Residue replacements in a nanobody designed against a Gp49-like protein

The target is a Gp49-like PF05973 family protein from Selenomonas, possibly a single domain of it.

Target sequence: MNPVYEILMTEEVDDYIASLDEHAMTNKEAKQQLKRLYYQLELLEQLGTRAPKKICRYLRDDLWELRPGDDRIIFFVWQNGTIVLLHTFSKKSQKTPVQEIRTALRKKQQWEKDFSSR

Starting nanobody, numbered sequentially along the chain: QVQLQESGGGLVQAGGSLRLSCAASGYTLSIHPVGWYRQAPGKEREFVAAISPLGSTDYADSVKGRFTISRDNAKNTVYLQMNSLKPEDTAVYYCAALSWITDEWAYWGQGTQVTVSS

All structures and binding outcomes described here are computed predictions, and none comes from an experiment.

Replacing I31 in the binder's CDR1 with histidine (I31H) greatly reduces predicted binding. The isoleucine lies against target Y38 and L41, whereas the histidine variant cannot be placed on the target with confidence. A polar ring probably suits this hydrophobic patch poorly. The starting design remains the current lead.

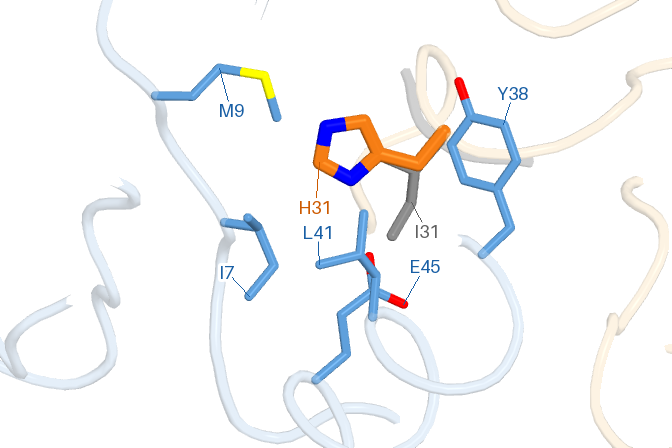
I31H near target Y38 and L41, with the old side chain in gray, the new one in orange and target residues in blue. Each close-up shows one of several predicted models, with close polar atoms joined by dashes; the description keeps to bonds found in a majority of the models.

T28A, also in CDR1, improves predicted binding. Threonine hydrogen-bonds to target E45 and to the backbone of target I7, while alanine only grazes E45, and binder Y27 loses its packing against E45 as well. The contacts do not explain the gain, but they show that a modelled hydrogen bond need not be an asset. The variant becomes the current lead.

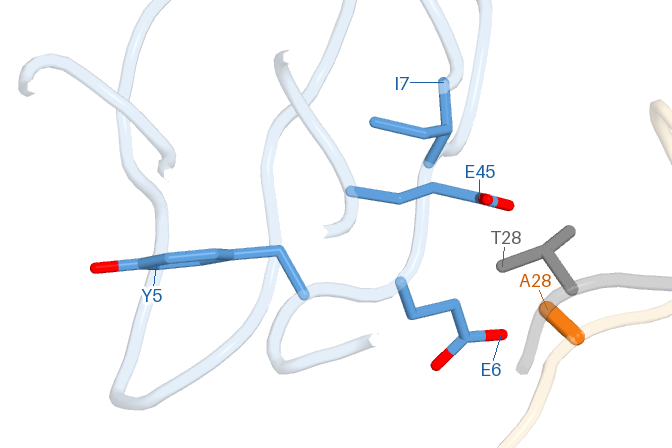
T28A beside target E6, I7 and E45.

I31L/I101L scores below the current lead. Binder I31 contacts target Y38, L41 and E45 on a helix, but leucine meets the strand residue I7 instead, and binder H32 stops packing against E45. In CDR3, L101 keeps the contacts of isoleucine with target Y39, E42 and L43. This points toward position 31, although the pair alone cannot establish the cause.

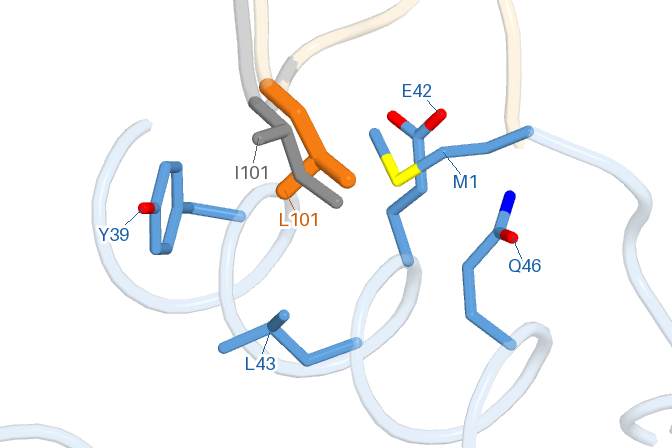
I101L, from I31L/I101L, with target Y39, E42 and L43.

With L54K in CDR2, predicted affinity increases. Leucine rests against target I17, A18 and D21, and lysine preserves that packing while adding a salt bridge to target D14. Its methylene groups apparently stand in for leucine, leaving the charged tip free to reach the acid. The current lead now carries T28A/L54K.

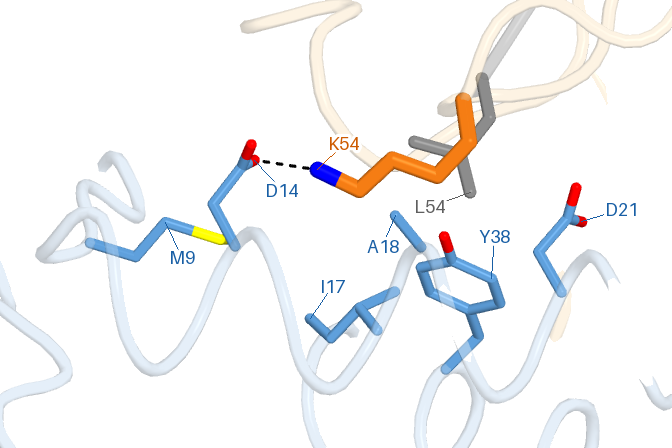
L54K among target D14, I17, A18 and D21.

The K54F variant is expected to be a much weaker binder. The salt bridge to target D14 and the packing around I17 disappear, and the nanobody adopts a different pose, with phenylalanine against target K31, L34 and K35. New contacts from binder W100 to target Y39 and from binder Y107 to target Q46 do not compensate. The original acidic site seems ill suited to a rigid, uncharged ring.

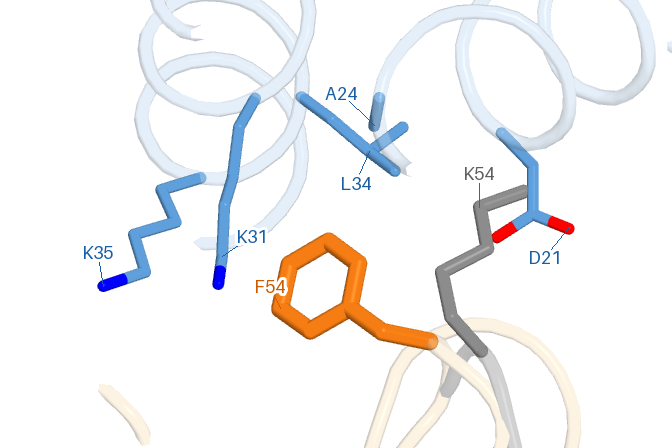
K54F near target K31, L34 and K35, with the previous binder superposed on the new pose.

P53E scores far below the current lead. Both side chains touch target Y38, but glutamate brings a negative charge close to target D21. Repulsion may contribute, as may the loss of proline's constraint on the CDR2 backbone. Hydrogen bonds gained between binder Y107 and target E42 and Q46 do not rescue the variant.

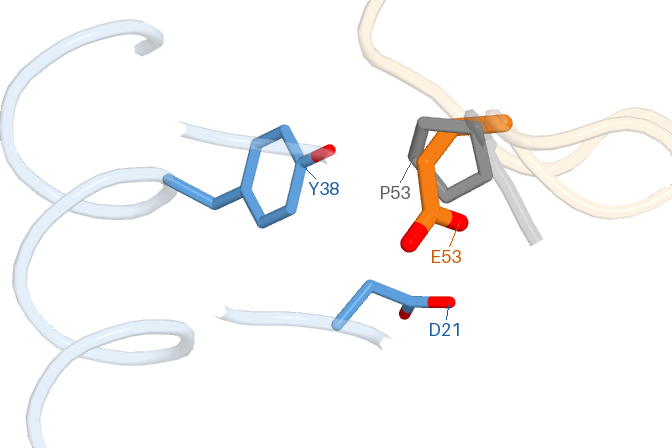
P53E with target D21 and Y38.

Predicted affinity decreases sharply with I101H. Histidine retains the backbone hydrogen bond to target E42 and still lies against Y39 and E42, but it loses the contact that isoleucine makes with target L43. This part of the helix appears to prefer an aliphatic side chain to a polar ring.

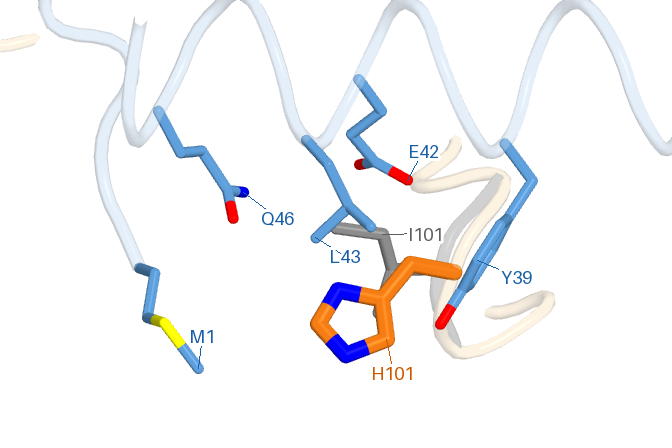
I101H beside target Y39, E42 and L43.

A28T/W100F is a poorer predicted binder than the current lead. Where alanine only skims target E6 and E45, the restored threonine hydrogen-bonds to I7 and E45, and binder Y27 again meets E45. Phenylalanine at 100 keeps tryptophan's contact with target Y38 and its backbone bond to E42, and also reaches Y39. The result agrees with the earlier preference for A28, so the effect of W100F itself is unresolved.

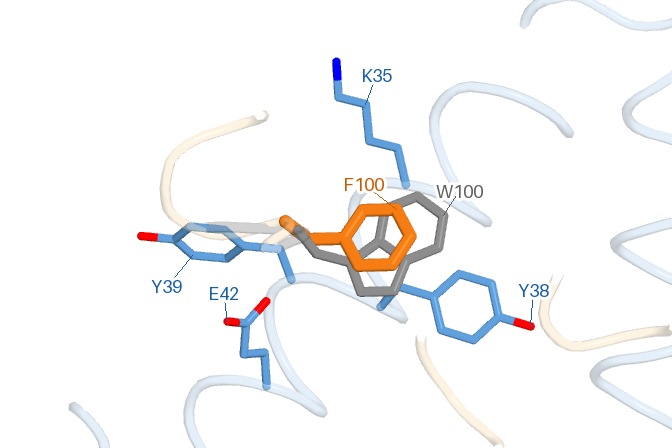
W100F, from A28T/W100F, with target Y38, Y39 and E42.

P53I strongly reduces predicted binding. Isoleucine contacts target Y38 as proline does, while binder H32 loses its packing against target E45 and binder Y107 gains hydrogen bonds to target E42 and Q46. Since both a charged and a hydrophobic replacement fare badly, repulsion cannot be the whole explanation at this position. Proline more likely matters for the shape it gives the loop.

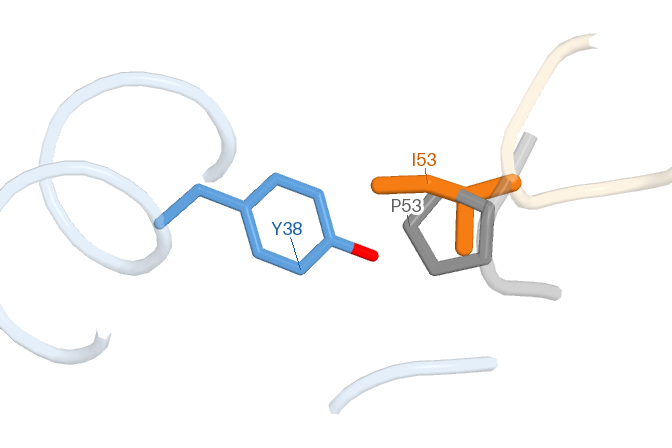
P53I next to target Y38.

The CDR2 variant S52D is a far poorer predicted binder. Serine sits at the margin of target D21, and aspartate makes no consistent contact with the target. So small a contact loss hardly accounts for the outcome. An added negative charge near an acidic surface, or a disturbed loop, could be responsible.

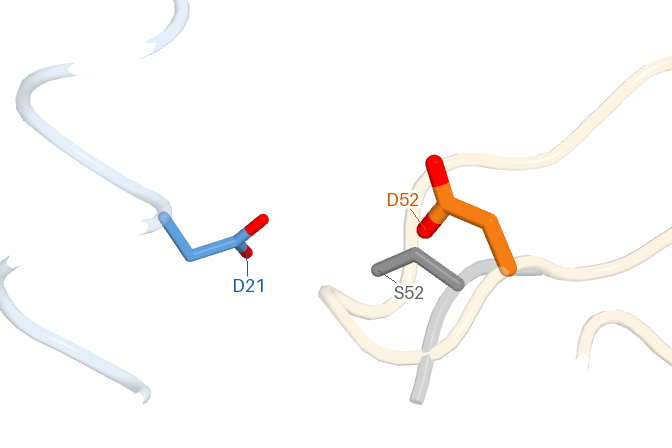
S52D and target D21.

Predicted binding is reduced by Y27F/I101V. Either aromatic residue at 27 leans against target P3, and valine at 101 preserves the packing with target Y39, E42 and L43 along with the backbone bond to E42. The contacts offer no explanation, and the lost hydroxyl cannot be separated from the shorter aliphatic side chain.

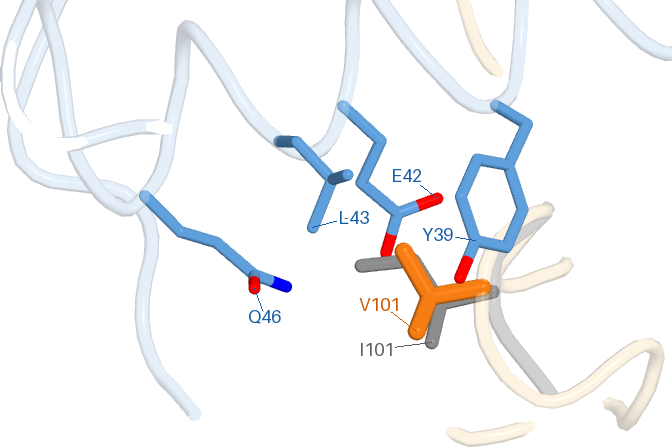
I101V, from Y27F/I101V, with target Y39, E42 and L43.

I101L on its own leaves predicted binding essentially unchanged. Leucine covers target Y39, E42 and L43 as isoleucine does, though without the backbone hydrogen bond to E42. An aliphatic residue of equal size is thus tolerated, which strengthens the suspicion that I31L caused the earlier decline of I31L/I101L. The current lead keeps I101.

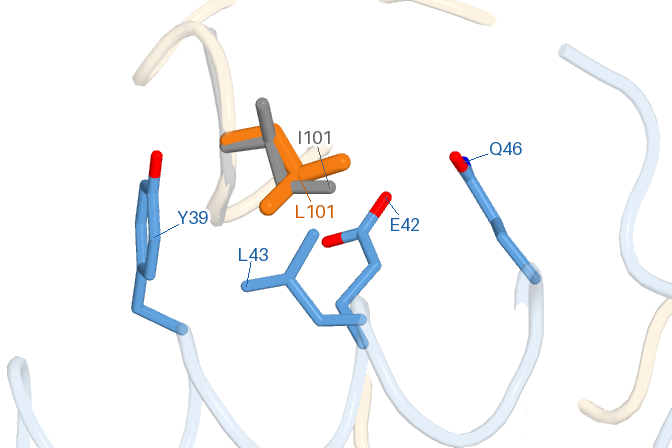
I101L alone, beside target Y39, E42 and L43.

Y27W/S56R scores above the current lead. In CDR2, a hydrogen bond from serine to target D21 gives way to an arginine salt bridge, with added packing against target D21 and M25. Tryptophan at 27 loses tyrosine's contact with target P3 and finds no regular partner. A further positive charge facing this acidic helix is a plausible source of the gain, but neither replacement is tested alone. Both join T28A/L54K in the current lead.

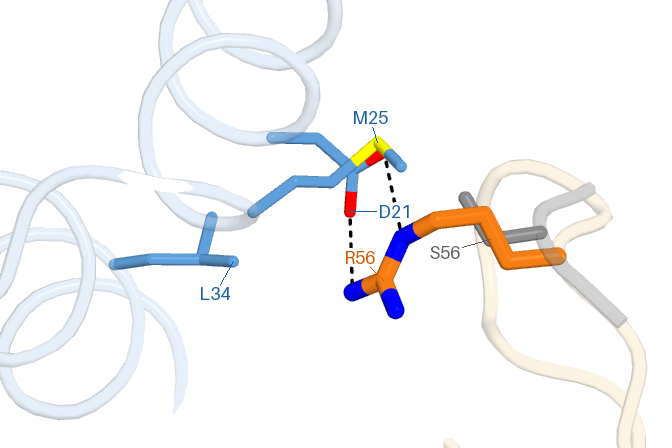
S56R, from Y27W/S56R, with target D21 and M25.

With H32M/S99A, predicted affinity decreases steeply. Binder H32 lies against target E42 and E45 and hydrogen-bonds to E45, while binder S99 hydrogen-bonds to E42. Methionine holds no lasting contact, and alanine only brushes E42. These glutamates probably need polar partners when the binder covers them, although the share of each replacement is unknown.

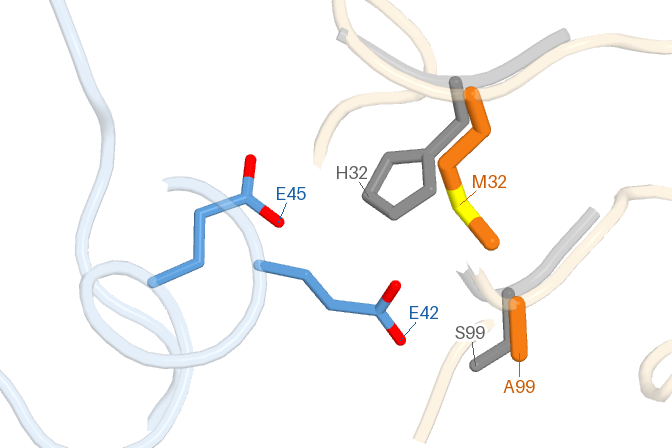
H32M/S99A opposite target E42 and E45.

H32F/Y107V scores about level with the current lead. Phenylalanine lacks histidine's hydrogen bond to target E45 but retains the packing against E42 and E45 and adds target M1. Valine at 107 exchanges marginal contacts with target E42 and Q46 for M1, which binder W27 also reaches, and binder W100 gains target Y39. A ring at 32 may be sufficient, or the new contacts may offset the missing bond. Neither replacement is carried forward.

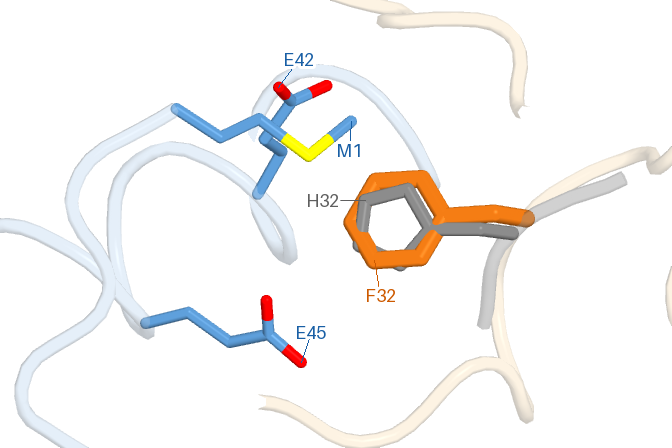
H32F, from H32F/Y107V, with target M1, E42 and E45.

D103P/Y107H, in CDR3, is expected to be a weaker binder. Proline removes the salt bridge from binder D103 to target K35, and histidine gives up tyrosine's faint contacts with target E42 and Q46. A backbone hydrogen bond appears between binder V2 and target N2. The lost charge pair is a reasonable suspect, though proline's effect on the loop and the change at 107 cannot be excluded.

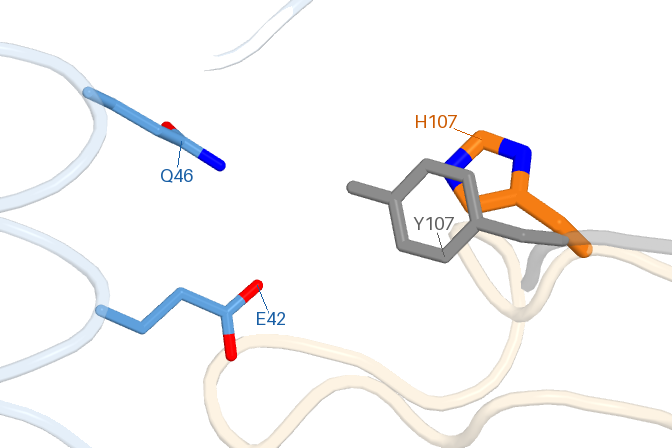
Y107H, from D103P/Y107H, near target E42 and Q46.

S30W lowers predicted affinity. Serine scarcely reaches target I7, whereas tryptophan hydrogen-bonds to its backbone and lies across target I7, M9 and I17. Elsewhere, binder Y107 gains contacts with target P3 and E42, but binder H32 no longer packs against target E45. The bulky ring may win its local contacts by shifting CDR1 away from a better fit.

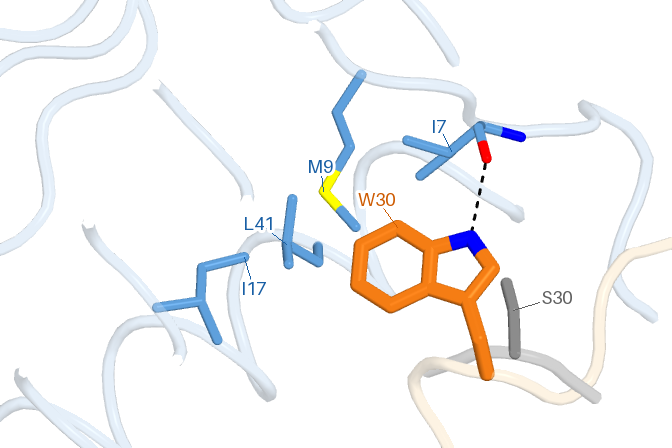
S30W among target I7, M9 and I17.

The H32K variant scores below the current lead. Lysine forms salt bridges with target E42 and E45 in place of histidine's packing and hydrogen bond, and binder I101 loses its backbone bond to E42. Complementary charge is evidently not enough here. Together with the methionine and phenylalanine variants, this suggests that a flat ring fits best against these glutamates.

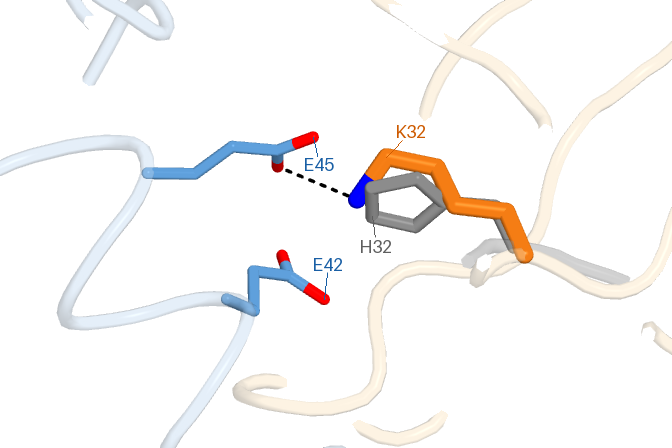
H32K facing target E42 and E45.

I101W makes a much poorer predicted binder. Tryptophan keeps the contacts of isoleucine with target Y39, E42 and L43, including the backbone bond, and extends to Q46. Lost contacts therefore do not explain the result. With leucine tolerated and histidine also strongly disfavored, the site probably selects for aliphatic shape and moderate size.

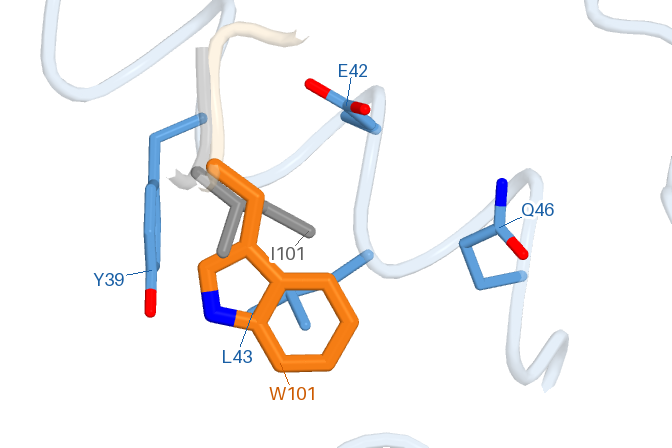
I101W with target Y39, E42, L43 and Q46.

The best design overall carries Y27W/T28A/L54K/S56R. Its predicted binding is greatly improved over that of the starting nanobody, and its interface is modelled with confidence.

Final sequence: QVQLQESGGGLVQAGGSLRLSCAASGWALSIHPVGWYRQAPGKEREFVAAISPKGRTDYADSVKGRFTISRDNAKNTVYLQMNSLKPEDTAVYYCAALSWITDEWAYWGQGTQVTVSS

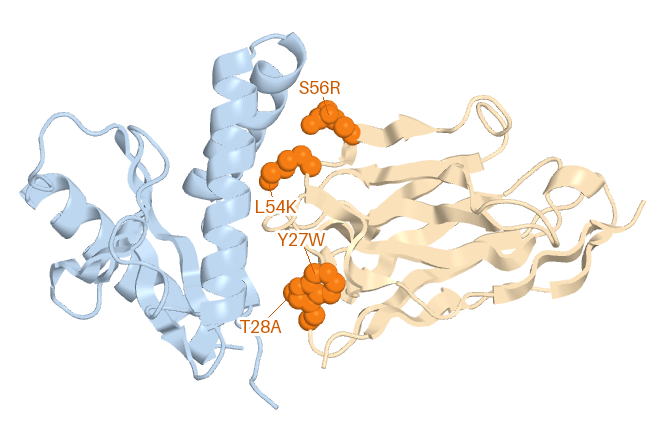
The final complex, with the target in pale blue, the binder in pale orange and side chains that differ from the start as orange spheres.

Against this target, the predictions favor a close fit to the helical surface running from Y38 to E45. On the binder, that means isoleucine at 31 against target Y38 and L41, proline at 53 and an aromatic residue such as W100 against target Y38, and isoleucine or leucine at 101 against target Y39 and L43. Target E42 accepts hydrogen bonds from binder S99 and the backbone of W100 and I101, while a ring at binder position 32 covers target E42 and E45. Toward the acidic patch at target D14 and D21, the favored design presents long, positively charged side chains, K54 and R56, with the more direct evidence for K54. Alanine is preferred to threonine at binder position 28, and binder D103 is probably worth keeping opposite target K35.

The predictions disfavor acidic residues at binder positions 52 and 53, loss of the proline at 53, histidine at 31, phenylalanine at 54, rings at 101, tryptophan at 30 and lysine at 32, as well as making positions 32 and 99 nonpolar together. Extra hydrogen bonds, salt bridges or packing appear to improve predicted binding only where they leave the fit along the central helix intact.